Nanobody substitutions against an Atopomonas YecA family protein

Target, a YecA family protein from Atopomonas: MSAAPYSALAELLAQVTPHVSPAELHGHLLGYLCAGIELDDATWLKAAGELLGQPQDVWPEALGMAMQGLRAMSAKELGEGEMAVVVLLPGDDMPLIERTRALGYWCQGFLAGFGLAGASLSLSEDAQEVLTDLAAIAQIGSEDSDTDEAEGDYMEVQEYLRVAPLLLFSEARRQLRQAQADSSQKTLH

Starting nanobody (VHH), numbered sequentially along the chain: QVQLVETGGGLVQPGGSLKLSCAASGSTFRLYPVGWYRQAPGKQRELVATMTIIGNTNSEDSVKGRFTISRDNAKNTVYLQMNSLKPEDTAVYYCNAERRFGKGAEYWGQGTQVTVSS

Structure prediction before any mutation:
Amino acid sequence: MSAAPYSALAELLAQVTPHVSPAELHGHLLGYLCAGIELDDATWLKAAGELLGQPQDVWPEALGMAMQGLRAMSAKELGEGEMAVVVLLPGDDMPLIERTRALGYWCQGFLAGFGLAGASLSLSEDAQEVLTDLAAIAQIGSEDSDTDEAEGDYMEVQEYLRVAPLLLFSEARRQLRQAQADSSQKTLH
Amino acid sequence: QVQLVETGGGLVQPGGSLKLSCAASGSTFRLYPVGWYRQAPGKQRELVATMTIIGNTNSEDSVKGRFTISRDNAKNTVYLQMNSLKPEDTAVYYCNAERRFGKGAEYWGQGTQVTVSS
């Protein structure tokens, strides 16, 4: 099974910047979405442009379309109550060191997006634990070992990244629903 | 953070069935791989069945086809369905949640006794 979506997006991104991988981009998107705020295409494309350091008007048209598709698919996964999300990472045919670095890049992107979109959230201890875990993963240096143990560690972290966003998303949505209910009650008095 | 409590053990005749439950505290429990272990008198604790964070399961050869691990995230509970029980299955059964990265840790329940005897 190839990582054709990852590689295709990487080629498009490389036309714009050498500094942002598909993993960081996807993490950033998920961070924004998991803050529970509705994210339309225009807002997403602006946020992506800020991440890339290059505004939308200099992108290849195919990159803009890929950005919109990625947002739509990720938002749908979160809204449909999936048990796990797809995490955009290099294919299994890539060296473990590159796949492990991509886990860190994904977490860096996620934390940045969640921090921007979720600045007003009041996070539970459980949500803070998840964010602390993501920060620790973002700091992982890749080991130069290609053992069965190292592969197992990669898989466990990858599985964590597929589920952890759902926990954060659920908490953020709960808070926004509570804030809307409180505001509506004050308005109706 | 995570506390695990097993229930459902007891005395059962050979060929019988039991369903063990492991109730967990905390919403981060679903972010842990989970496992069932057992320890017979005078033996070391051994793995019985596992479930990954995303729900893939595995059972050890000695119980394959007879024991099934499952998970109910809404109830924050993991199960071990044990069928076709044999005297060799007599042990204290433990629930485990373990993660080696981030702030993950290793959590164990107190165990529940399963006795298979005529």

Every structure and outcome here is a computed view of the interface, not a laboratory measurement.

Trial 1. Per the run, Glu98Lys with Phe101Lys, both in CDR3, appears to compromise predicted binding severely. In the parent sequence, binder Glu98 has no steady contact, while Phe101 rests against target Ile137, Glu156, Val157 and Tyr160. The variant cannot be placed reliably. A charge in that largely hydrophobic patch is a plausible cause, but neither substitution is tested alone.

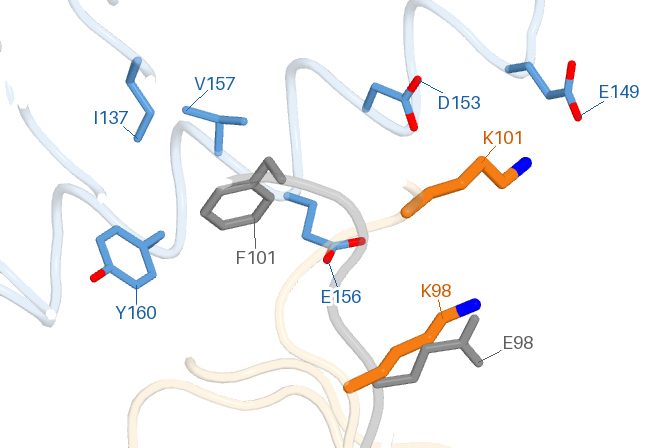
Glu98Lys and Phe101Lys overlaid on the earlier pose, with old side chains gray, new ones orange and target residues, including Ile137, Val157 and Tyr160, blue. The close-ups each come from a single predicted structure, whose polar contacts are dashed; the discussion ignores those that don't recur across predictions.

Trial 2. Leu31Tyr in CDR1 with Ile53Asn in CDR2 seems to diminish modelled affinity sharply. Binder Leu31 lies against target Tyr160, Val163, Ala164 and Leu167, and binder Ile53 against target Glu159, Tyr160 and Val163. No dependable pose emerges for the variant. Extra bulk at one position or polarity at the other could spoil the fit to this helical surface.

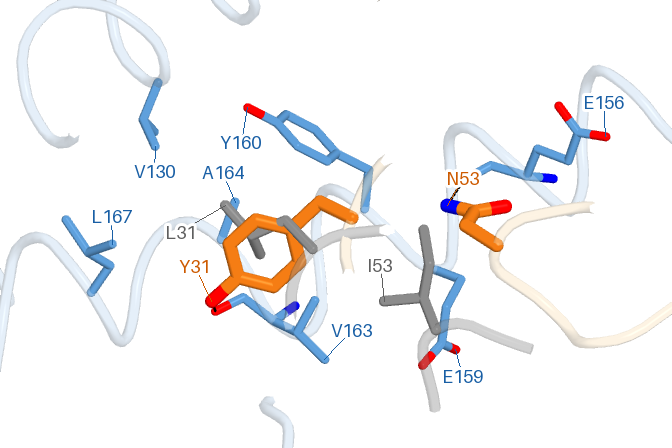
Leu31Tyr and Ile53Asn with target Glu159, Tyr160, Val163, Ala164 and Leu167.

Trial 3. The Phe101Leu variant is predicted to bind much worse. Its placement is uncertain, so there are no trustworthy contacts to compare. Leucine keeps this CDR3 position hydrophobic, which suggests that the patch around target Ile137, Val157 and Tyr160 also needs the size or flat shape of the ring.

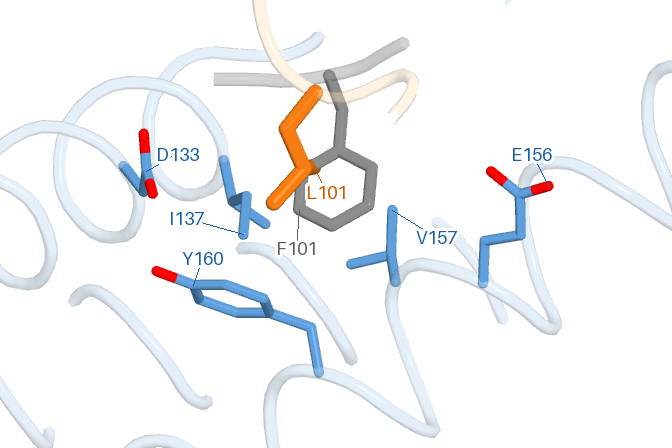
Phe101Leu with target Ile137, Glu156, Val157 and Tyr160.

Trial 4. Per the run, Arg99Ile in CDR3 appears to weaken computed binding greatly. Binder Arg99 forms salt bridges with target Glu129 and Asp133, and the variant finds no convincing pose. Isoleucine has neither the charge nor the reach to pair with those carboxylates, which probably accounts for the loss.

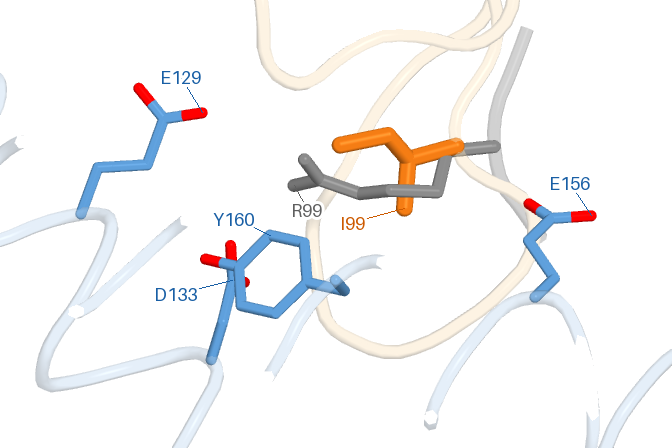
Arg99Ile overlaid on the earlier pose, with target Glu129, Asp133 and Tyr160.

Trial 5. Tyr32Arg in CDR1 seems to diminish predicted affinity. The tyrosine only grazes target Glu129, whereas the arginine forms a salt bridge with it. Elsewhere, binder Arg99 loses its bridge to target Asp133, and binder Arg100 loses its bridge to target Asp153 while settling against target Tyr160. The new charge pair may cost more in CDR3 than it supplies.

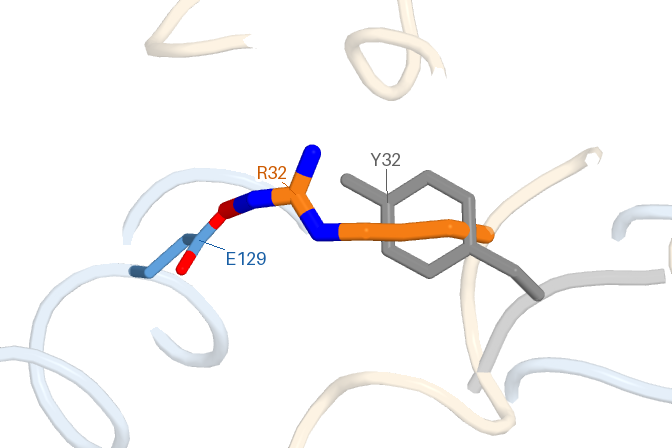
Tyr32Arg with target Glu129.

Trial 6. For the Thr52Ser variant, the prediction is better binding. This CDR2 residue only brushes target Glu159 both before and after, so the contacts do not explain the gain. Serine keeps the hydroxyl and drops a methyl group, which might let the loop settle more easily. Thr52Ser joins the parent sequence.

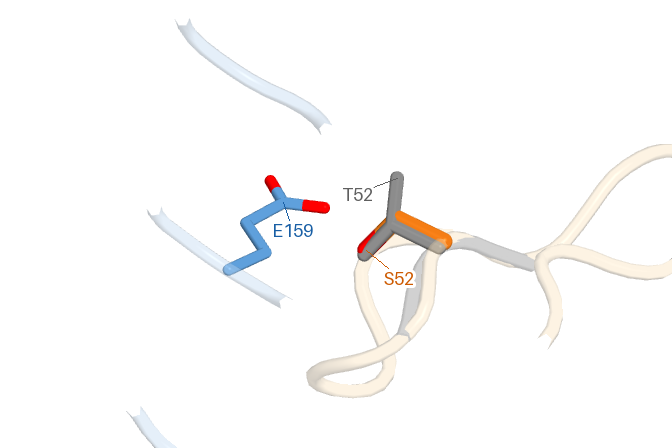
Thr52Ser with target Glu159.

Trial 7. Per the run, Phe101Ile appears to compromise modelled binding severely. Isoleucine meets the same target residues as the ring does in this parent sequence: Ile137, Val157 and Tyr160. Nearby, binder Arg99 gains contact with target Tyr160, and binder Arg100 stops resting against target Glu156. A smaller, branched side chain presumably reaches the same partners without filling the space as well.

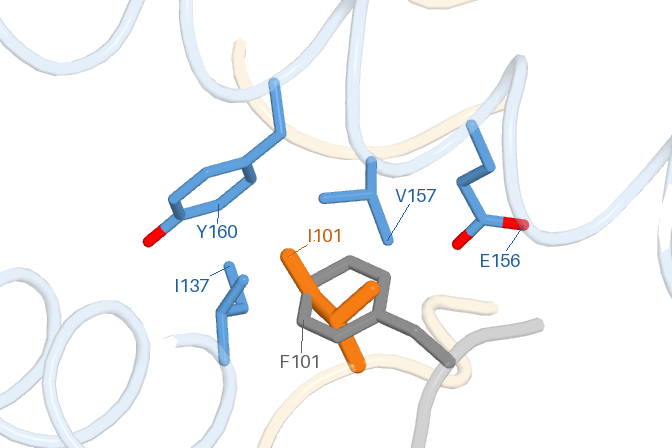
Phe101Ile with target Ile137, Glu156, Val157 and Tyr160.

Trial 8. Gly26His in CDR1 with Phe101Leu in CDR3 seems to lower computed affinity. Binder position 26 stays at the fringe of target Asp126 with either residue. Binder Leu101 keeps target Tyr160 but loses target Ile137 and Val157. That thinner packing agrees with the result for leucine in trial 3, though the histidine's own effect is not isolated.

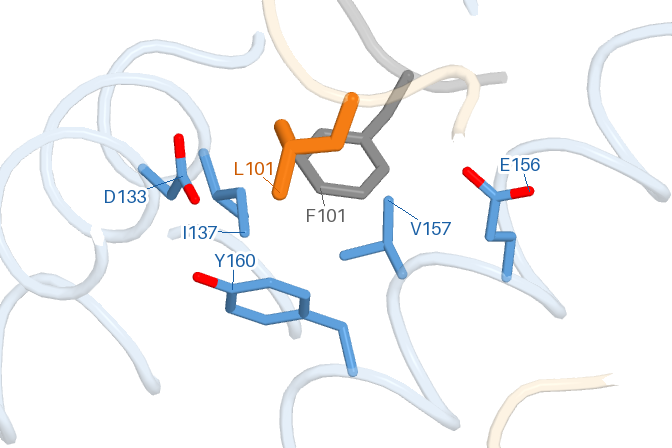
Phe101Leu with target Asp133, Ile137, Val157 and Tyr160.

Trial 9. The variant with Ser52Thr in CDR2 and Arg100Leu in CDR3 is expected to bind much worse. In the parent sequence, binder Arg100 lies along target Gly152, Asp153 and Glu156, with a salt bridge to the aspartate and a backbone hydrogen bond to the glutamate. The variant has no reliable placement. Leucine cannot form that bridge, but Ser52Thr also undoes the gain of trial 6, so both may contribute.

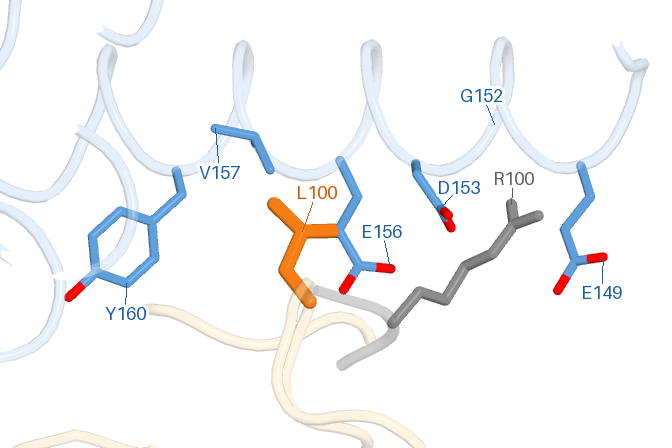
Arg100Leu overlaid on the earlier pose, with target Gly152, Asp153 and Glu156.

Trial 10. Per the run, Ile54Leu in CDR2 appears to boost predicted binding. The isoleucine leans on target Glu159. Leucine keeps that contact, adds a backbone hydrogen bond to it and reaches target Arg162. Binder Ser52 and the backbone of binder Ile53 also gain hydrogen bonds to target Glu159, and binder Thr28 gains one to target Glu129. Moving the side chain's branch away from the backbone may let the loop close around the carboxylate. Ile54Leu is carried forward.

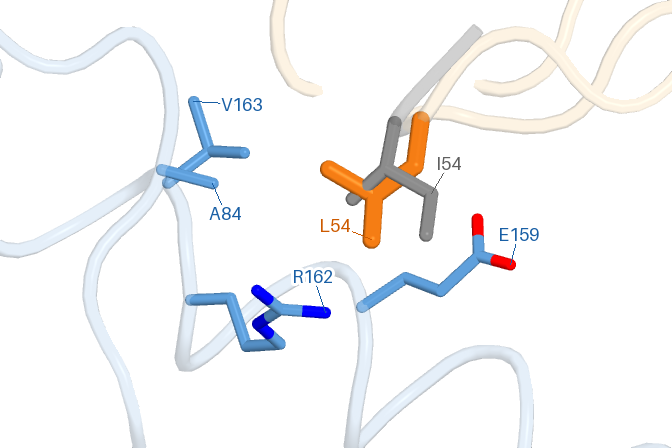
Ile54Leu with target Ala84, Glu159, Arg162 and Val163.

Trial 11. Leu54Gly with Arg100Glu seems to diminish modelled affinity greatly. Glycine keeps the backbone hydrogen bond to target Glu159 but gives up the packing against it and target Arg162. Binder Ile53 and Asn56 lose their hydrogen bonds to that glutamate, and Ile53 also leaves target Val163. In CDR3, salt bridges to target Asp153 and Glu156 give way to a negative charge close to the aspartate. Repulsion and a looser CDR2 are both plausible causes.

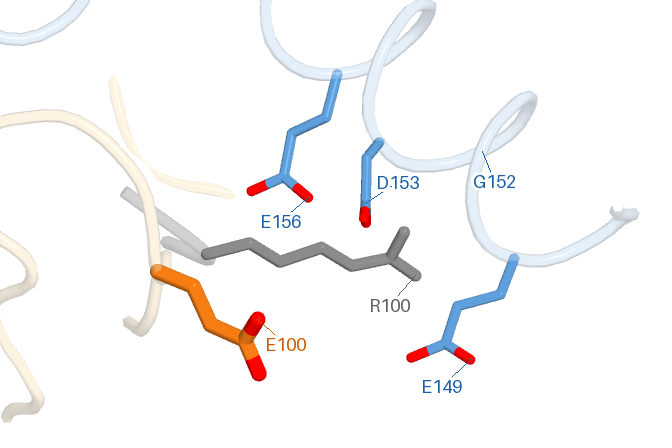
Arg100Glu with target Glu149, Gly152, Asp153 and Glu156.

Trial 12. The Thr28Arg variant is predicted to bind about the same. This CDR1 position still sits against target Asp126 and Glu129, and its hydrogen bond to the latter becomes a salt bridge. However, binder Arg99 loses its own bridge to target Glu129 and its contact with target Tyr160, while binder Phe101 trades target Glu156 for Asp133. One arginine apparently takes over from another without net benefit. The parent sequence keeps Thr28.

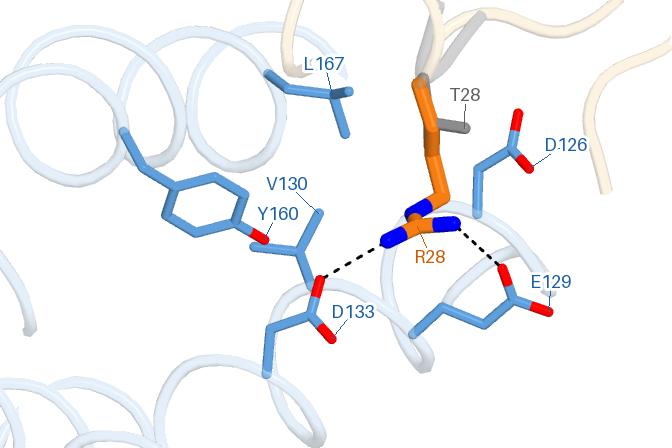
Thr28Arg with target Asp126, Glu129, Asp133 and Tyr160.

Trial 13. Per the run, Ile53Phe in CDR2 appears to compromise computed binding severely. Binder Ile53 fits against target Glu159, Tyr160 and Val163, and its backbone hydrogen-bonds to the glutamate. With phenylalanine, the binder cannot be positioned with confidence. The side chain remains hydrophobic, so the likelier problem is a ring too large for the space.

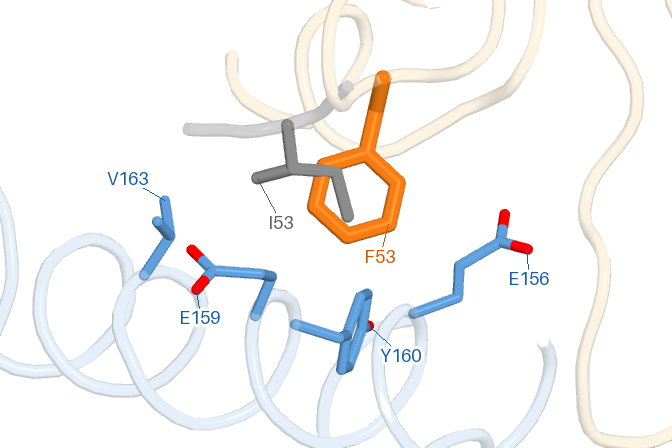
Ile53Phe with target Glu159, Tyr160 and Val163.

Trial 14. Leu31Tyr with Ser52Lys seems to reduce predicted affinity sharply. Binder Tyr31 touches target Val163 and Leu167 but loses the leucine's contacts with target Tyr160 and Ala164. Binder Lys52 lies against target Glu159 without the serine's hydrogen bond, and no salt bridge appears despite the opposite charges. Binder Asn56 also loses its bond to that glutamate, and binder Thr28 comes away from target Glu129. Either larger side chain could be displacing the loops.

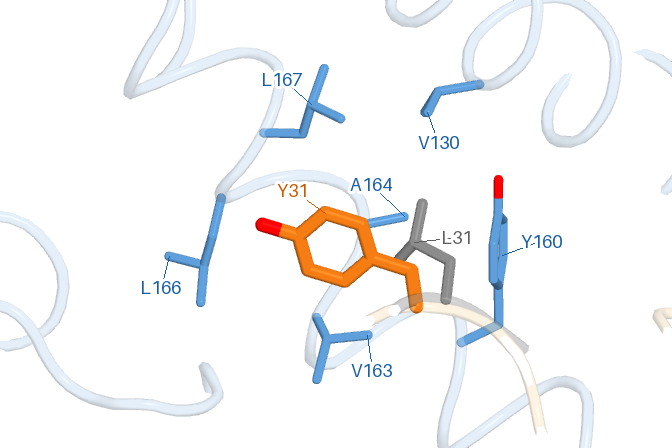
Leu31Tyr with target Tyr160, Val163, Ala164 and Leu167.

Trial 15. For the Leu54Val variant, the prediction is much worse binding. Valine still touches target Glu159 and Arg162, and binder Leu31 gains contact with target Leu167. Yet the hydrogen bonds to target Glu159 from binder positions 52, 53, 54 and 56 all disappear. Valine branches next to the backbone, as isoleucine does, supporting the inference that this shape hinders the loop's hold on the carboxylate.

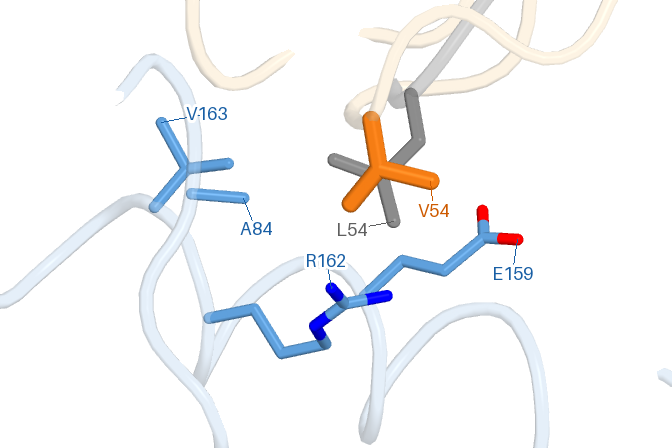
Leu54Val with target Ala84, Glu159, Arg162 and Val163.

Trial 16. Per the run, Arg30Pro in CDR1 with Glu98Thr in CDR3 appears to boost modelled binding. Binder Arg30 skims target Met83, Val163 and Leu166, and proline skims only the valine. Binder position 98 stays marginal to target Glu156. Binder Thr28 loses its hydrogen bond to target Glu129, and binder Arg100 loses its bond to the backbone of target Gly152 and its packing against target Asp153. The contacts therefore do not explain the gain. Proline may stiffen CDR1, or threonine may ease repulsion from an acidic surface. Both substitutions join the parent sequence.

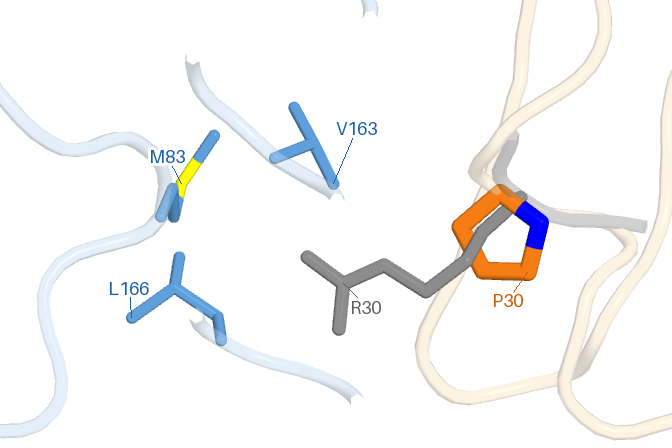
Arg30Pro with target Met83, Val163 and Leu166.

Trial 17. Phe101Ile, now on the updated parent sequence, seems to diminish computed affinity. Isoleucine retains target Ile137, Glu156, Val157 and Tyr160 and adds target Asp133, while binder Lys103 loses its backbone hydrogen bond to that aspartate. As in trial 7, touching the ring's partners appears insufficient to reproduce its fit. Phe101 stays.

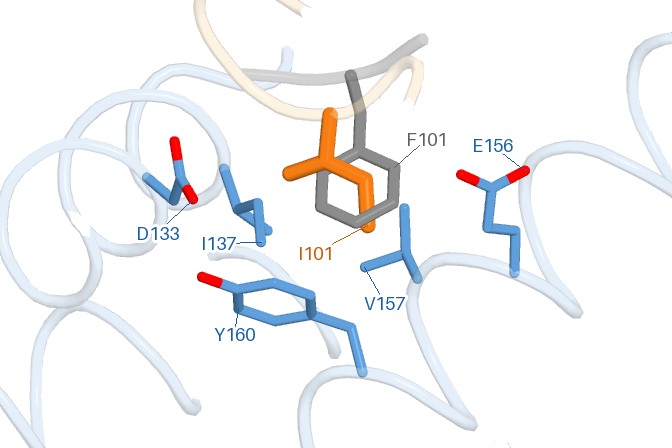
Phe101Ile with target Asp133, Ile137, Glu156, Val157 and Tyr160.

The best design comes from trial 16 and carries Arg30Pro, Thr52Ser, Ile54Leu and Glu98Thr. It is predicted to bind far better than the starting nanobody, with a confidently modelled interface.

Final sequence: QVQLVETGGGLVQPGGSLKLSCAASGSTFPLYPVGWYRQAPGKQRELVATMSILGNTNSEDSVKGRFTISRDNAKNTVYLQMNSLKPEDTAVYYCNATRRFGKGAEYWGQGTQVTVSS

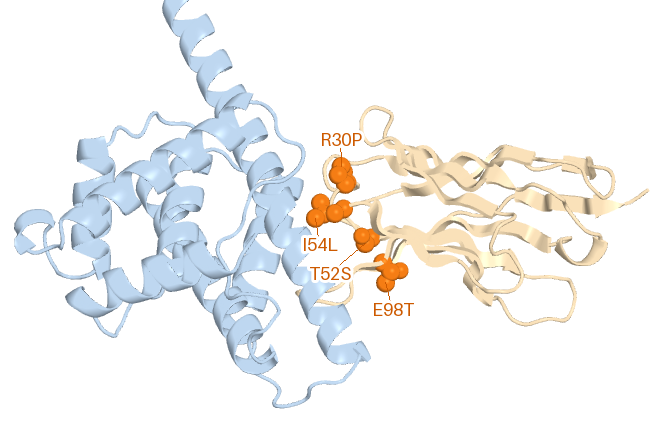
The whole final complex, with the target pale blue, the binder pale orange and the side chains that differ from the start as orange spheres.

The predictions favor a binder that covers the hydrophobic patch on this target's helices and pairs with the acidic residues around it. Binder Phe101, Leu31 and Ile53 carry the packing around target Tyr160. Position 101 is best served by its aromatic ring, since leucine and isoleucine each fall short. Position 53 prefers isoleucine to phenylalanine. Leucine remains the supported choice at 31, although tyrosine is tested there only alongside other substitutions.

Among the polar contacts, the predictions favor arginine at binder position 99, facing target Glu129 and Asp133, and probably at 100, facing target Asp153. In CDR2, a small serine at 52 and leucine at 54 go with a hydrogen-bond network around target Glu159 that also includes binder Asn56 and the Ile53 backbone. Binder Pro30 and Thr98 are favored as a pair, despite little direct contact.

The changes to avoid, by these predictions, are shrinking the ring at 101, removing the CDR3 arginines and placing a side chain that branches next to the backbone at 54. Extra arginines near target Glu129 bring no computed benefit: at binder positions 28 and 32, the new salt bridge comes with the loss of existing charge pairing.